Reshaping a minibinder against a DNA alkylation repair enzyme

The surface this binder covers lies in the N-terminal part of a DNA alkylation repair enzyme from Cytophagales, where helices and neighbouring loops present a mix of nonpolar, polar and charged side chains.

Target sequence: MDQLRSLGTEQTRNTYLRHGLGPNVFGVSYAHLGQLKKAFVGRGKDKDLAHQVALALWQSGNFEARTLATMIADPKQFSPAEAEAWVADVRNHALADTLAGLVAATPFAEQKAGEWTSQSAEFVQRTGYALLAKQAQQSALSDACLEAYISQIENHIPKAANRAKEGMNNALIAIGCRSETLRHMVEAAADRLGPVVIDHGDTACQTFVIRPYLEKVWARKASKI

Starting binder, 63 residues: MSEEYFLKKFEEEKKIFEEKGGDTSNIKPEHVKEVIKYIKNMKNAELVFKYFLKFLFLLYKKR

Structure prediction before any mutation:
């Protein structure tokens, strides 16, 4: 049992390394991080302490510690200055996505989506588009705002760095799930762009193809009638 | 609190963990020192460090 558990932890660490999440990783599963989160977040928990622990965890530079930091930080206490400091340190797409989750719960989410999607630094831009995708899934942005983002993404994808480009692809899908009008705009943009090629490294991960993905989503929505 | 104070607390907790069968051979002291430098002037520095050590040793429990 202990040897198998040790191998499982090392296997998780090797998986993280293949996904480009290292070099500072320990191999702690997301399920274990979720269990640790419960010690800090929830009814009766000290939000000030949890936020201070989050700041300390982020300072360690460790991927799992930073992931936990984004899960236990208090969105009401998380400042724009802290968000700028953290996003500047992001060096992989997994951490970009979890940081976007934290920022999406803050009152400055819309402002940061606009700022970060406009930058050329790969993981700042990745975090911005992950944040945009979350806002599209929420009722936070108008359809007109999302239409403007479709045009922005179409113009940026050909020159985008690999993980920012993946973030843009994911954001287009999220926008296309909002309404049939936005769906058809996203599909038209995807047709003009052609295939979006993402390098997933030494993994089995595959890129979502926009039109087939949206067809499945909207077929499922239609069947609920 | 000083860096020396927190380093002493780390070594005390490390010894306790090792006496319970924990393997600390891969804990990198430089990570602990960087966290100490960051937290030492925080309002709740001792409690923050206690939770940091709890997280750190949990990571090595499953190695």
């Amino acid at each position: 049992m202990d040897q198998l558990r040790s191998l499982g932890t090392e296997q998780t660490r090797n998986t993280y390394l293949r996904h480009g999440l290292g070099p500072n990783v320990f191999g702690v599963s997301y399920a274990h991080l979720g269990q640790l989160k419960k010690a800090f977040v929830g009814r009766g928990k000290d939000k000030d302490l949890a936020h201070q622990v989050a700041l300390a965890l982020w300072q360690s530079g460790n991927f799992e510690a930073r992931t936990l930091a984004t899960m236990i930080a208090d969105p009401k206490q998380f400042s724009p200055a802290e968000a700028e400091a953290w996003v500047a340190d992001v060096r992989n797409h997994a951490l970009a996505d979890t940081l976007a989750g934290l920022v999406a719960a803050t009152p400055f989410a819309e402002q940061k989506a606009g700022e970060w999607t406009s930058q050329s630094a790969e993981f700042v831009q990745r975090t911005g588009y992950a944040l945009l995708a979350k806002q599209a899934q929420q009722s936070a942005l108008s359809d007109a705002c999302l239409e403007a983002y479709i045009s922005q993404i179409e113009n940026h994808i050909p020159k985008a760095a690999n993980r920012a480009k993946e973030g843009m692809n994911n954001a287009l899908i999220a926008i296309g799930c909002r309404s049939e009008t936005l769906r058809h705009m996203v599909e038209a943009a995807a047709d003009r762009l052609g295939p979006v090629v993402i390098d997933h490294g030494d993994t089995a991960c595959q890129t979502f193809v926009i039109r087939p993905y949206l067809e499945k989503v909207w077929a499922r929505k239609a069947s609920k009638i | 609190m000083s860096e020396e104070y927190f380093l002493k607390k780390f070594e005390e907790e490390k010894k306790i963990f090792e006496e319970k069968g924990g393997d600390t051979s891969n804990i990198k002291p430089e990570h602990v020192k960087e966290v100490i430098k960051y937290i030492k002037n925080m309002k709740n520095a001792e409690l923050v460090f206690k939770y940091f050590l709890k997280f750190l040793f949990l990571l090595y429990k499953k190695r």

Structures and outcomes alike are computed, and no experiment confirms them. Each round makes one swap in the binder, starting from the best design so far and judged against it.

Round 1. Binder Tyr60 sits in a loop, its contacts unknown because the starting design has no reliable placement on the target. With Tyr60Ala, would the binder hold on more firmly? Prediction: yes, more firmly. The binder settles into place, with Ala60 against target Phe26. A methyl group may fit where a bulky ring cannot. The swap is kept.

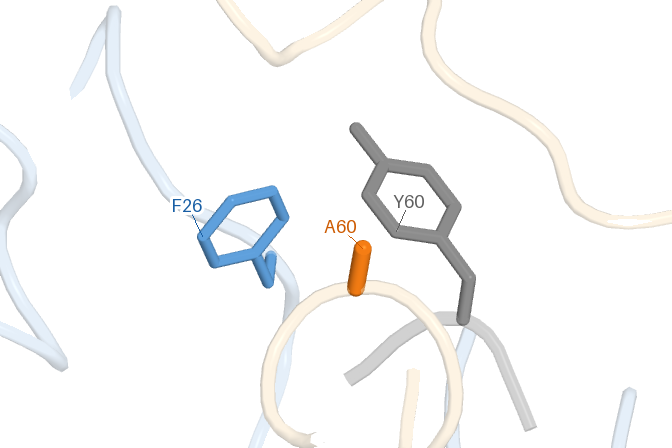
Tyr60Ala beside target Phe26, with the old side chain in gray, the new one in orange and the target's residues in blue. In every panel, a dashed line is a polar contact in that particular model; only those that persist from model to model count as bonds in the text.

Round 2. Binder Leu59, in helix 3, rests against target Phe26, Val28, Glu64 and Ala65. What is Leu59His likely to do to binding? Prediction: likely diminish it. His59 finds no lasting partner. Binder Phe55 picks up target Phe26, Glu64 and Ala65, while other contacts with Phe26 and Ala56 disappear. A polar ring probably suits this largely nonpolar patch poorly, and the swap is dropped.

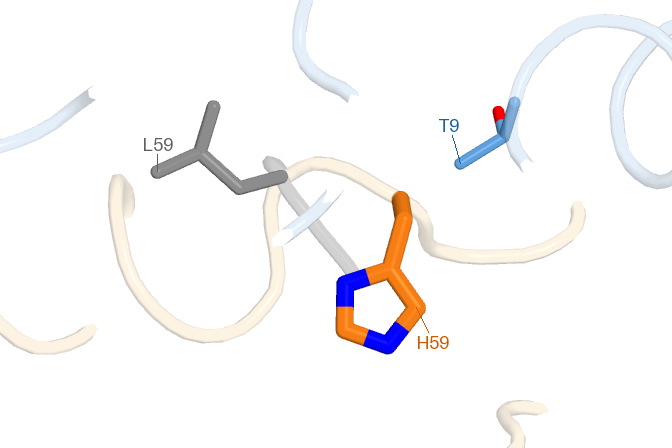
Leu59His near target Thr9, with the old binder laid onto the new pose.

Round 3. Binder Val48, also in helix 3, touches target Gln52 and Val53. How is binding affected by Val48Phe? Prediction: very negatively. The binder no longer has a dependable position, perhaps because the ring is too large for the space against the target helix. Valine stays.

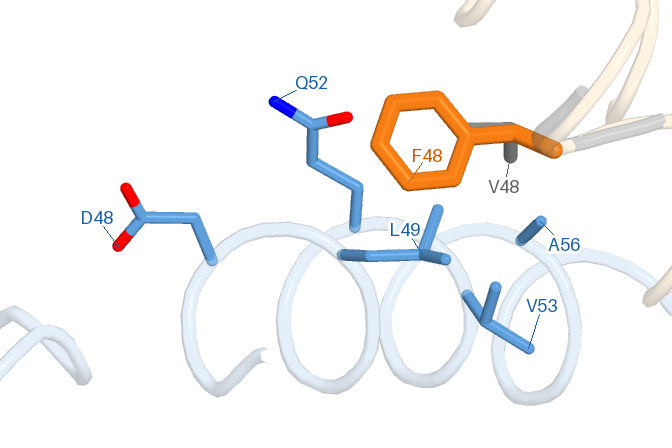
Val48Phe laid onto the earlier design's pose, near target Leu49, Gln52 and Val53.

Round 4. Binder Val48 still meets target Gln52 and Val53. Judge the Val48Asp variant: does binding drop? Prediction: yes, it drops steeply, and no trustworthy arrangement emerges. Aspartate is close to valine in size, so the likely cost is burying a charge against a nonpolar neighbour. The swap is discarded.

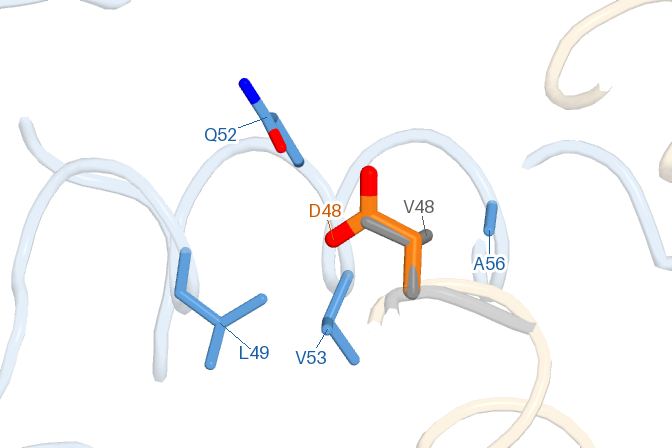
Val48Asp laid onto the earlier design's pose, near target Gln52, Val53 and Ala56.

Round 5. Binder Val35, in helix 2, lies against target Ala56, Gln59 and Ser60. Is Val35Tyr expected to enhance or reduce affinity? Prediction: reduce it greatly. The binder's placement becomes uncertain. Small target residues such as Ala56 and Ser60 allow helices to approach closely, which may leave no room for tyrosine. Val35 remains.

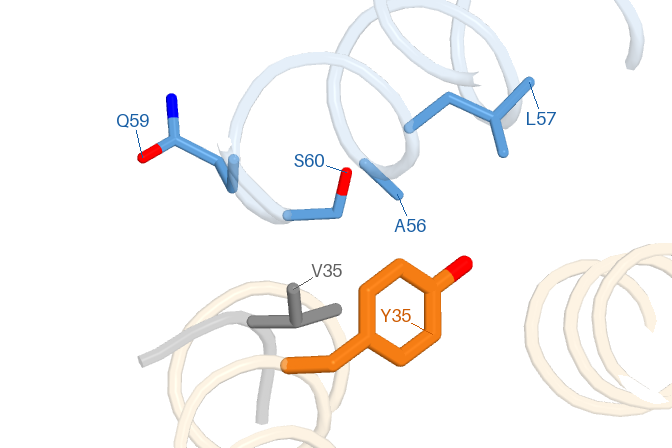
Val35Tyr with target Ala56, Leu57, Gln59 and Ser60.

Round 6. Binder Leu56, in helix 3, leans on target Phe26. Would Leu56Asn give a firmer hold? Prediction: no, a weaker one. Asn56 only grazes target Ser60, and the binder shifts. New hydrogen bonds reach target Gln52 and the Gln59 backbone, but binder Val35 and Tyr51 lose some packing. The polar gains apparently cannot replace nonpolar contacts like the one with Phe26. Leu56 stays.

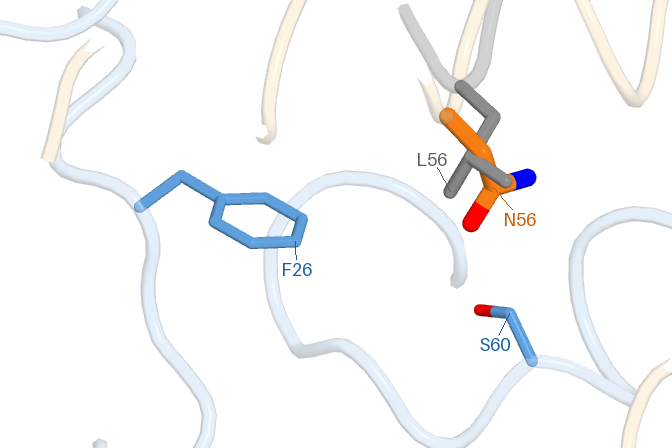
Leu56Asn with target Phe26 and Ser60.

Round 7. Binder Leu59 contacts target Phe26, Val28, Glu64 and Ala65. What is Leu59Phe likely to do to binding? Prediction: likely enhance it. Phe59 keeps those partners and also reaches target Leu33 and Leu36, suggesting that the larger nonpolar ring fills the pocket better. The binder repositions: its Phe17 meets target Leu4, and the backbones of its Leu58 and Ala60 hydrogen-bond to target Leu7 and Ser6, respectively. Ala60 leaves target Phe26, and binder Phe52 leaves target Ala56. The swap is carried forward.

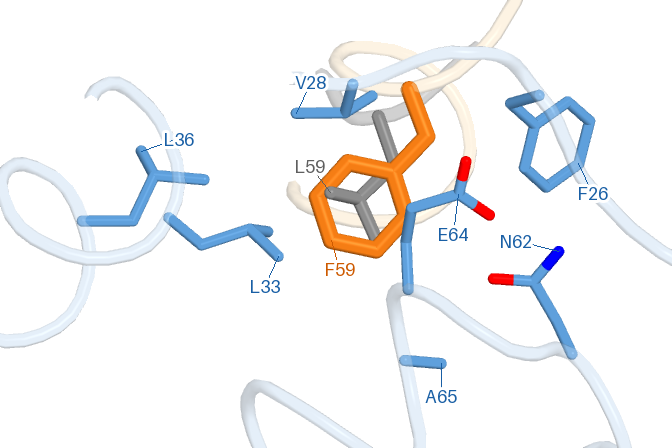
Leu59Phe among target Phe26, Val28, Leu33, Leu36, Glu64 and Ala65.

Round 8. Binder Phe17, in helix 1, now touches target Leu4. How is binding affected by Phe17Ile? Prediction: negatively, by a wide margin. Ile17 makes no consistent contact, binder Ile27 loses target Phe26, and binder Phe52 loses target Leu57. The shorter, branched side chain may lack the reach and also alter the binder's own packing. Phe17 is retained.

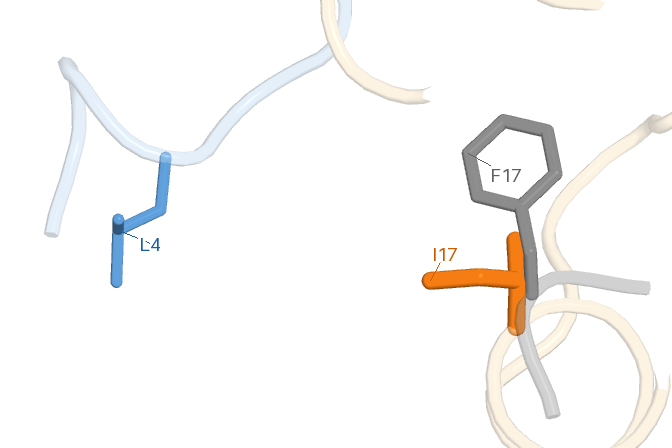
Phe17Ile beside target Leu4.

Round 9. Binder Lys62, in the C-terminal loop, hydrogen-bonds through its backbone to target Ser6. Judge the Lys62Ser variant: does binding drop? Prediction: no, it climbs. Ser62 makes the same bond, so the contacts do not explain the gain. The swap joins the best design so far.

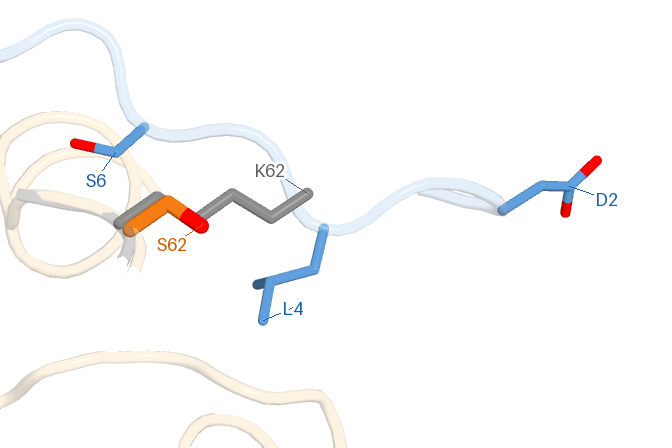
Lys62Ser with target Asp2, Leu4 and Ser6.

Round 10. Binder Leu58, in helix 3, shares a backbone-to-backbone hydrogen bond with target Leu7. Is Leu58Lys expected to enhance or reduce affinity? Prediction: reduce it. Lys58 keeps the bond and even adds packing against Leu7, so the contacts alone do not account for the loss. A charge beside that nonpolar side chain may be costly. The swap is set aside.

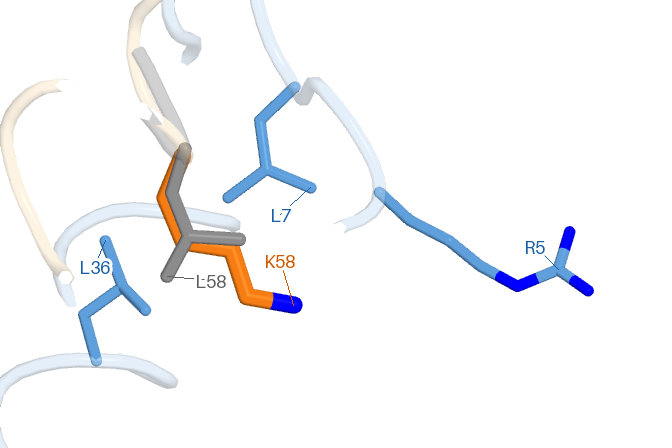
Leu58Lys with target Arg5, Leu7 and Leu36.

Round 11. Binder Phe55, in helix 3, sits among target Leu36, Phe40, Val53, Leu57 and Leu68. With Phe55Leu, would the binder grip more firmly? Prediction: yes, more firmly. Leu55 keeps these partners except Val53, and binder Lys61 loses its backbone hydrogen bond to target Ser6. Those losses do not explain an improvement, though leucine may fit this hydrophobic cluster with less strain. The swap is kept.

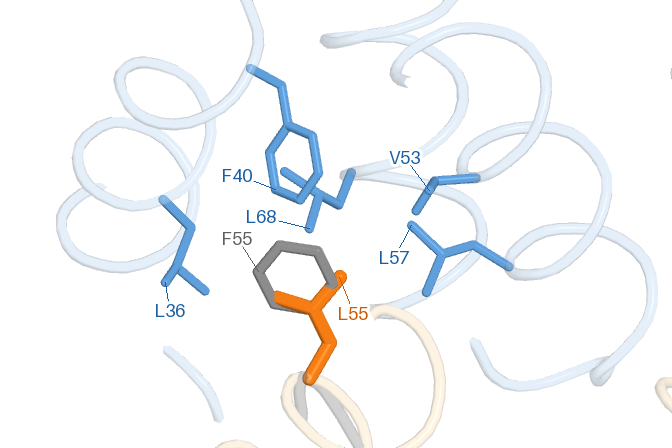
Phe55Leu among target Leu36, Phe40, Val53, Leu57 and Leu68.

Round 12. The backbone of binder Ala60 hydrogen-bonds to target Ser6. What is Ala60Glu likely to do to binding? Prediction: likely diminish it sharply. Glu60 trades that bond for contact with target Phe26. Binder Arg63 also meets Phe26 and binder Ser62 bonds to target Thr9, but binder Asn26 and Ile27 come off Phe26, and binder Val35 off target Ser60. Taken with the tyrosine result, this suggests that the loop sits best with a small residue here. Alanine stays.

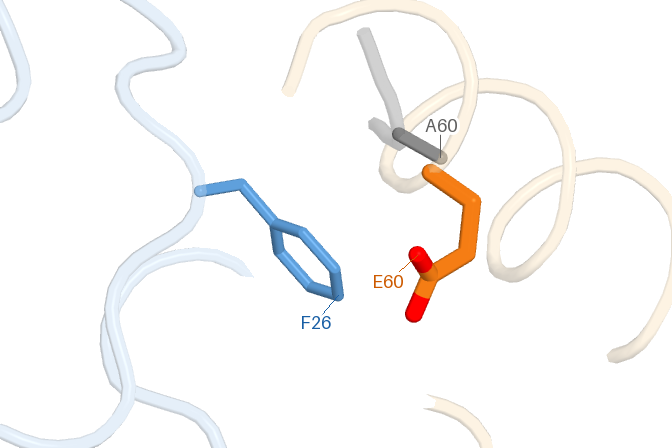
Ala60Glu beside target Phe26.

Round 13. Binder Phe59 nestles among target Phe26, Val28, Leu33, Leu36, Glu64 and Ala65, its backbone hydrogen-bonded to that of target Gly8. How is binding affected by Phe59Asp? Prediction: very negatively. The binder cannot be placed with any certainty. Aspartate probably leaves the pocket underfilled while bringing a negative charge near Glu64. The swap is dropped.

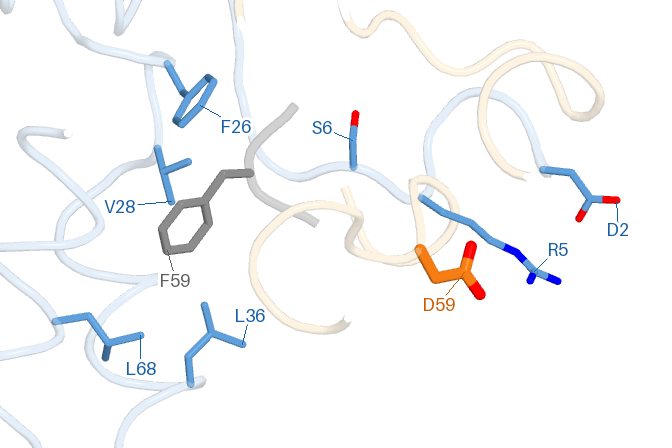
Phe59Asp laid onto the earlier design's pose, near target Phe26, Val28, Leu36 and Leu68.

Round 14. Binder Val48 presses against target Gln52 and Val53. Judge the Val48Ala variant: does binding drop? Prediction: yes, it drops a long way, leaving no well-defined complex. Alanine is presumably too short to fill the space. Since phenylalanine and aspartate also fare badly, the site seems sensitive to both size and polarity. Valine remains.

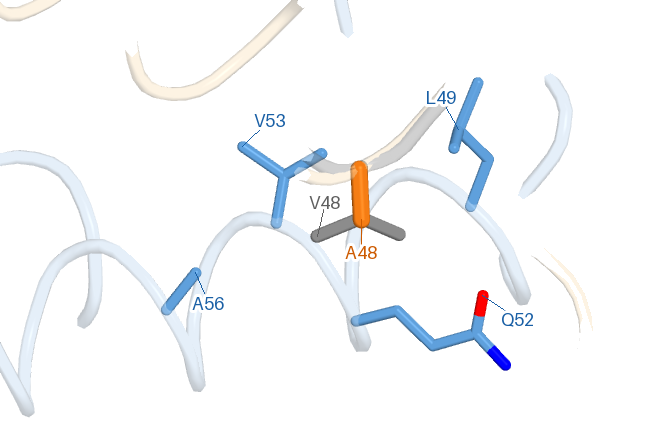
Val48Ala laid onto the earlier design's pose, near target Leu49, Gln52 and Val53.

Round 15. Binder Phe59 still occupies the pocket lined by target Phe26, Val28, Leu33, Leu36, Glu64 and Ala65. Is Phe59His expected to enhance or reduce affinity? Prediction: reduce it greatly. No reliable binding position remains. Histidine trails both leucine and phenylalanine here, so nonpolar character probably matters more than having a ring. Phe59 stays.

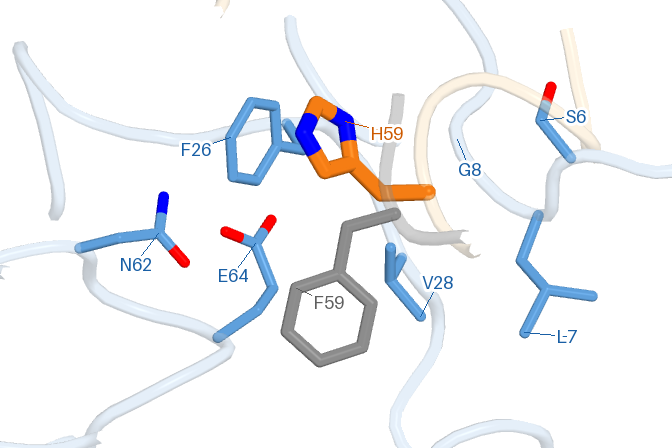
Phe59His laid onto the earlier design's pose, near target Gly8, Phe26, Val28 and Glu64.

The best design overall comes from round 11 and combines Phe55Leu, Leu59Phe, Tyr60Ala and Lys62Ser. It is predicted to bind far better than the start, with a confidently modelled interface.

Final binder: MSEEYFLKKFEEEKKIFEEKGGDTSNIKPEHVKEVIKYIKNMKNAELVFKYFLKLLFLFAKSR

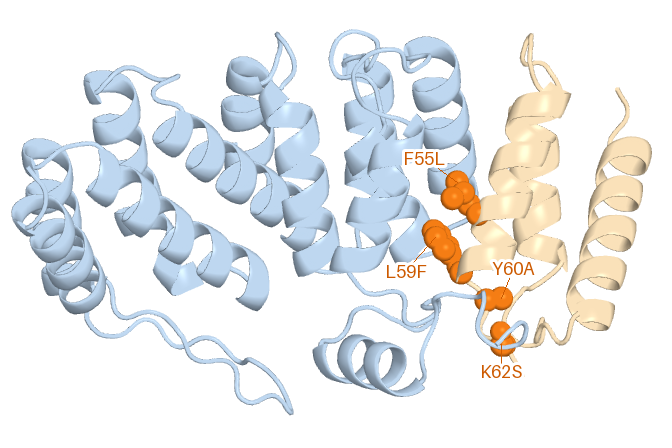
The whole final complex, with the target in pale blue, the binder in pale orange and the side chains that differ from the start as orange spheres.

The predictions favor a binder built around a nonpolar face on helix 3. They prefer phenylalanine at 59 for the pocket around target Val28 and Leu36, leucine at 55 for the cluster around target Phe40, leucine at 56 against target Phe26, and valine at 48 against target Val53. In support, they favor compact valine at 35, phenylalanine over isoleucine at 17 and leucine over lysine at 58. Small residues do best at 60 and 62, where the binder's backbone hydrogen-bonds to target Ser6. They argue against polar or charged side chains at 48, 56 and 59, large rings at 35, 48 and 60, glutamate at 60, and trimming position 48 to alanine.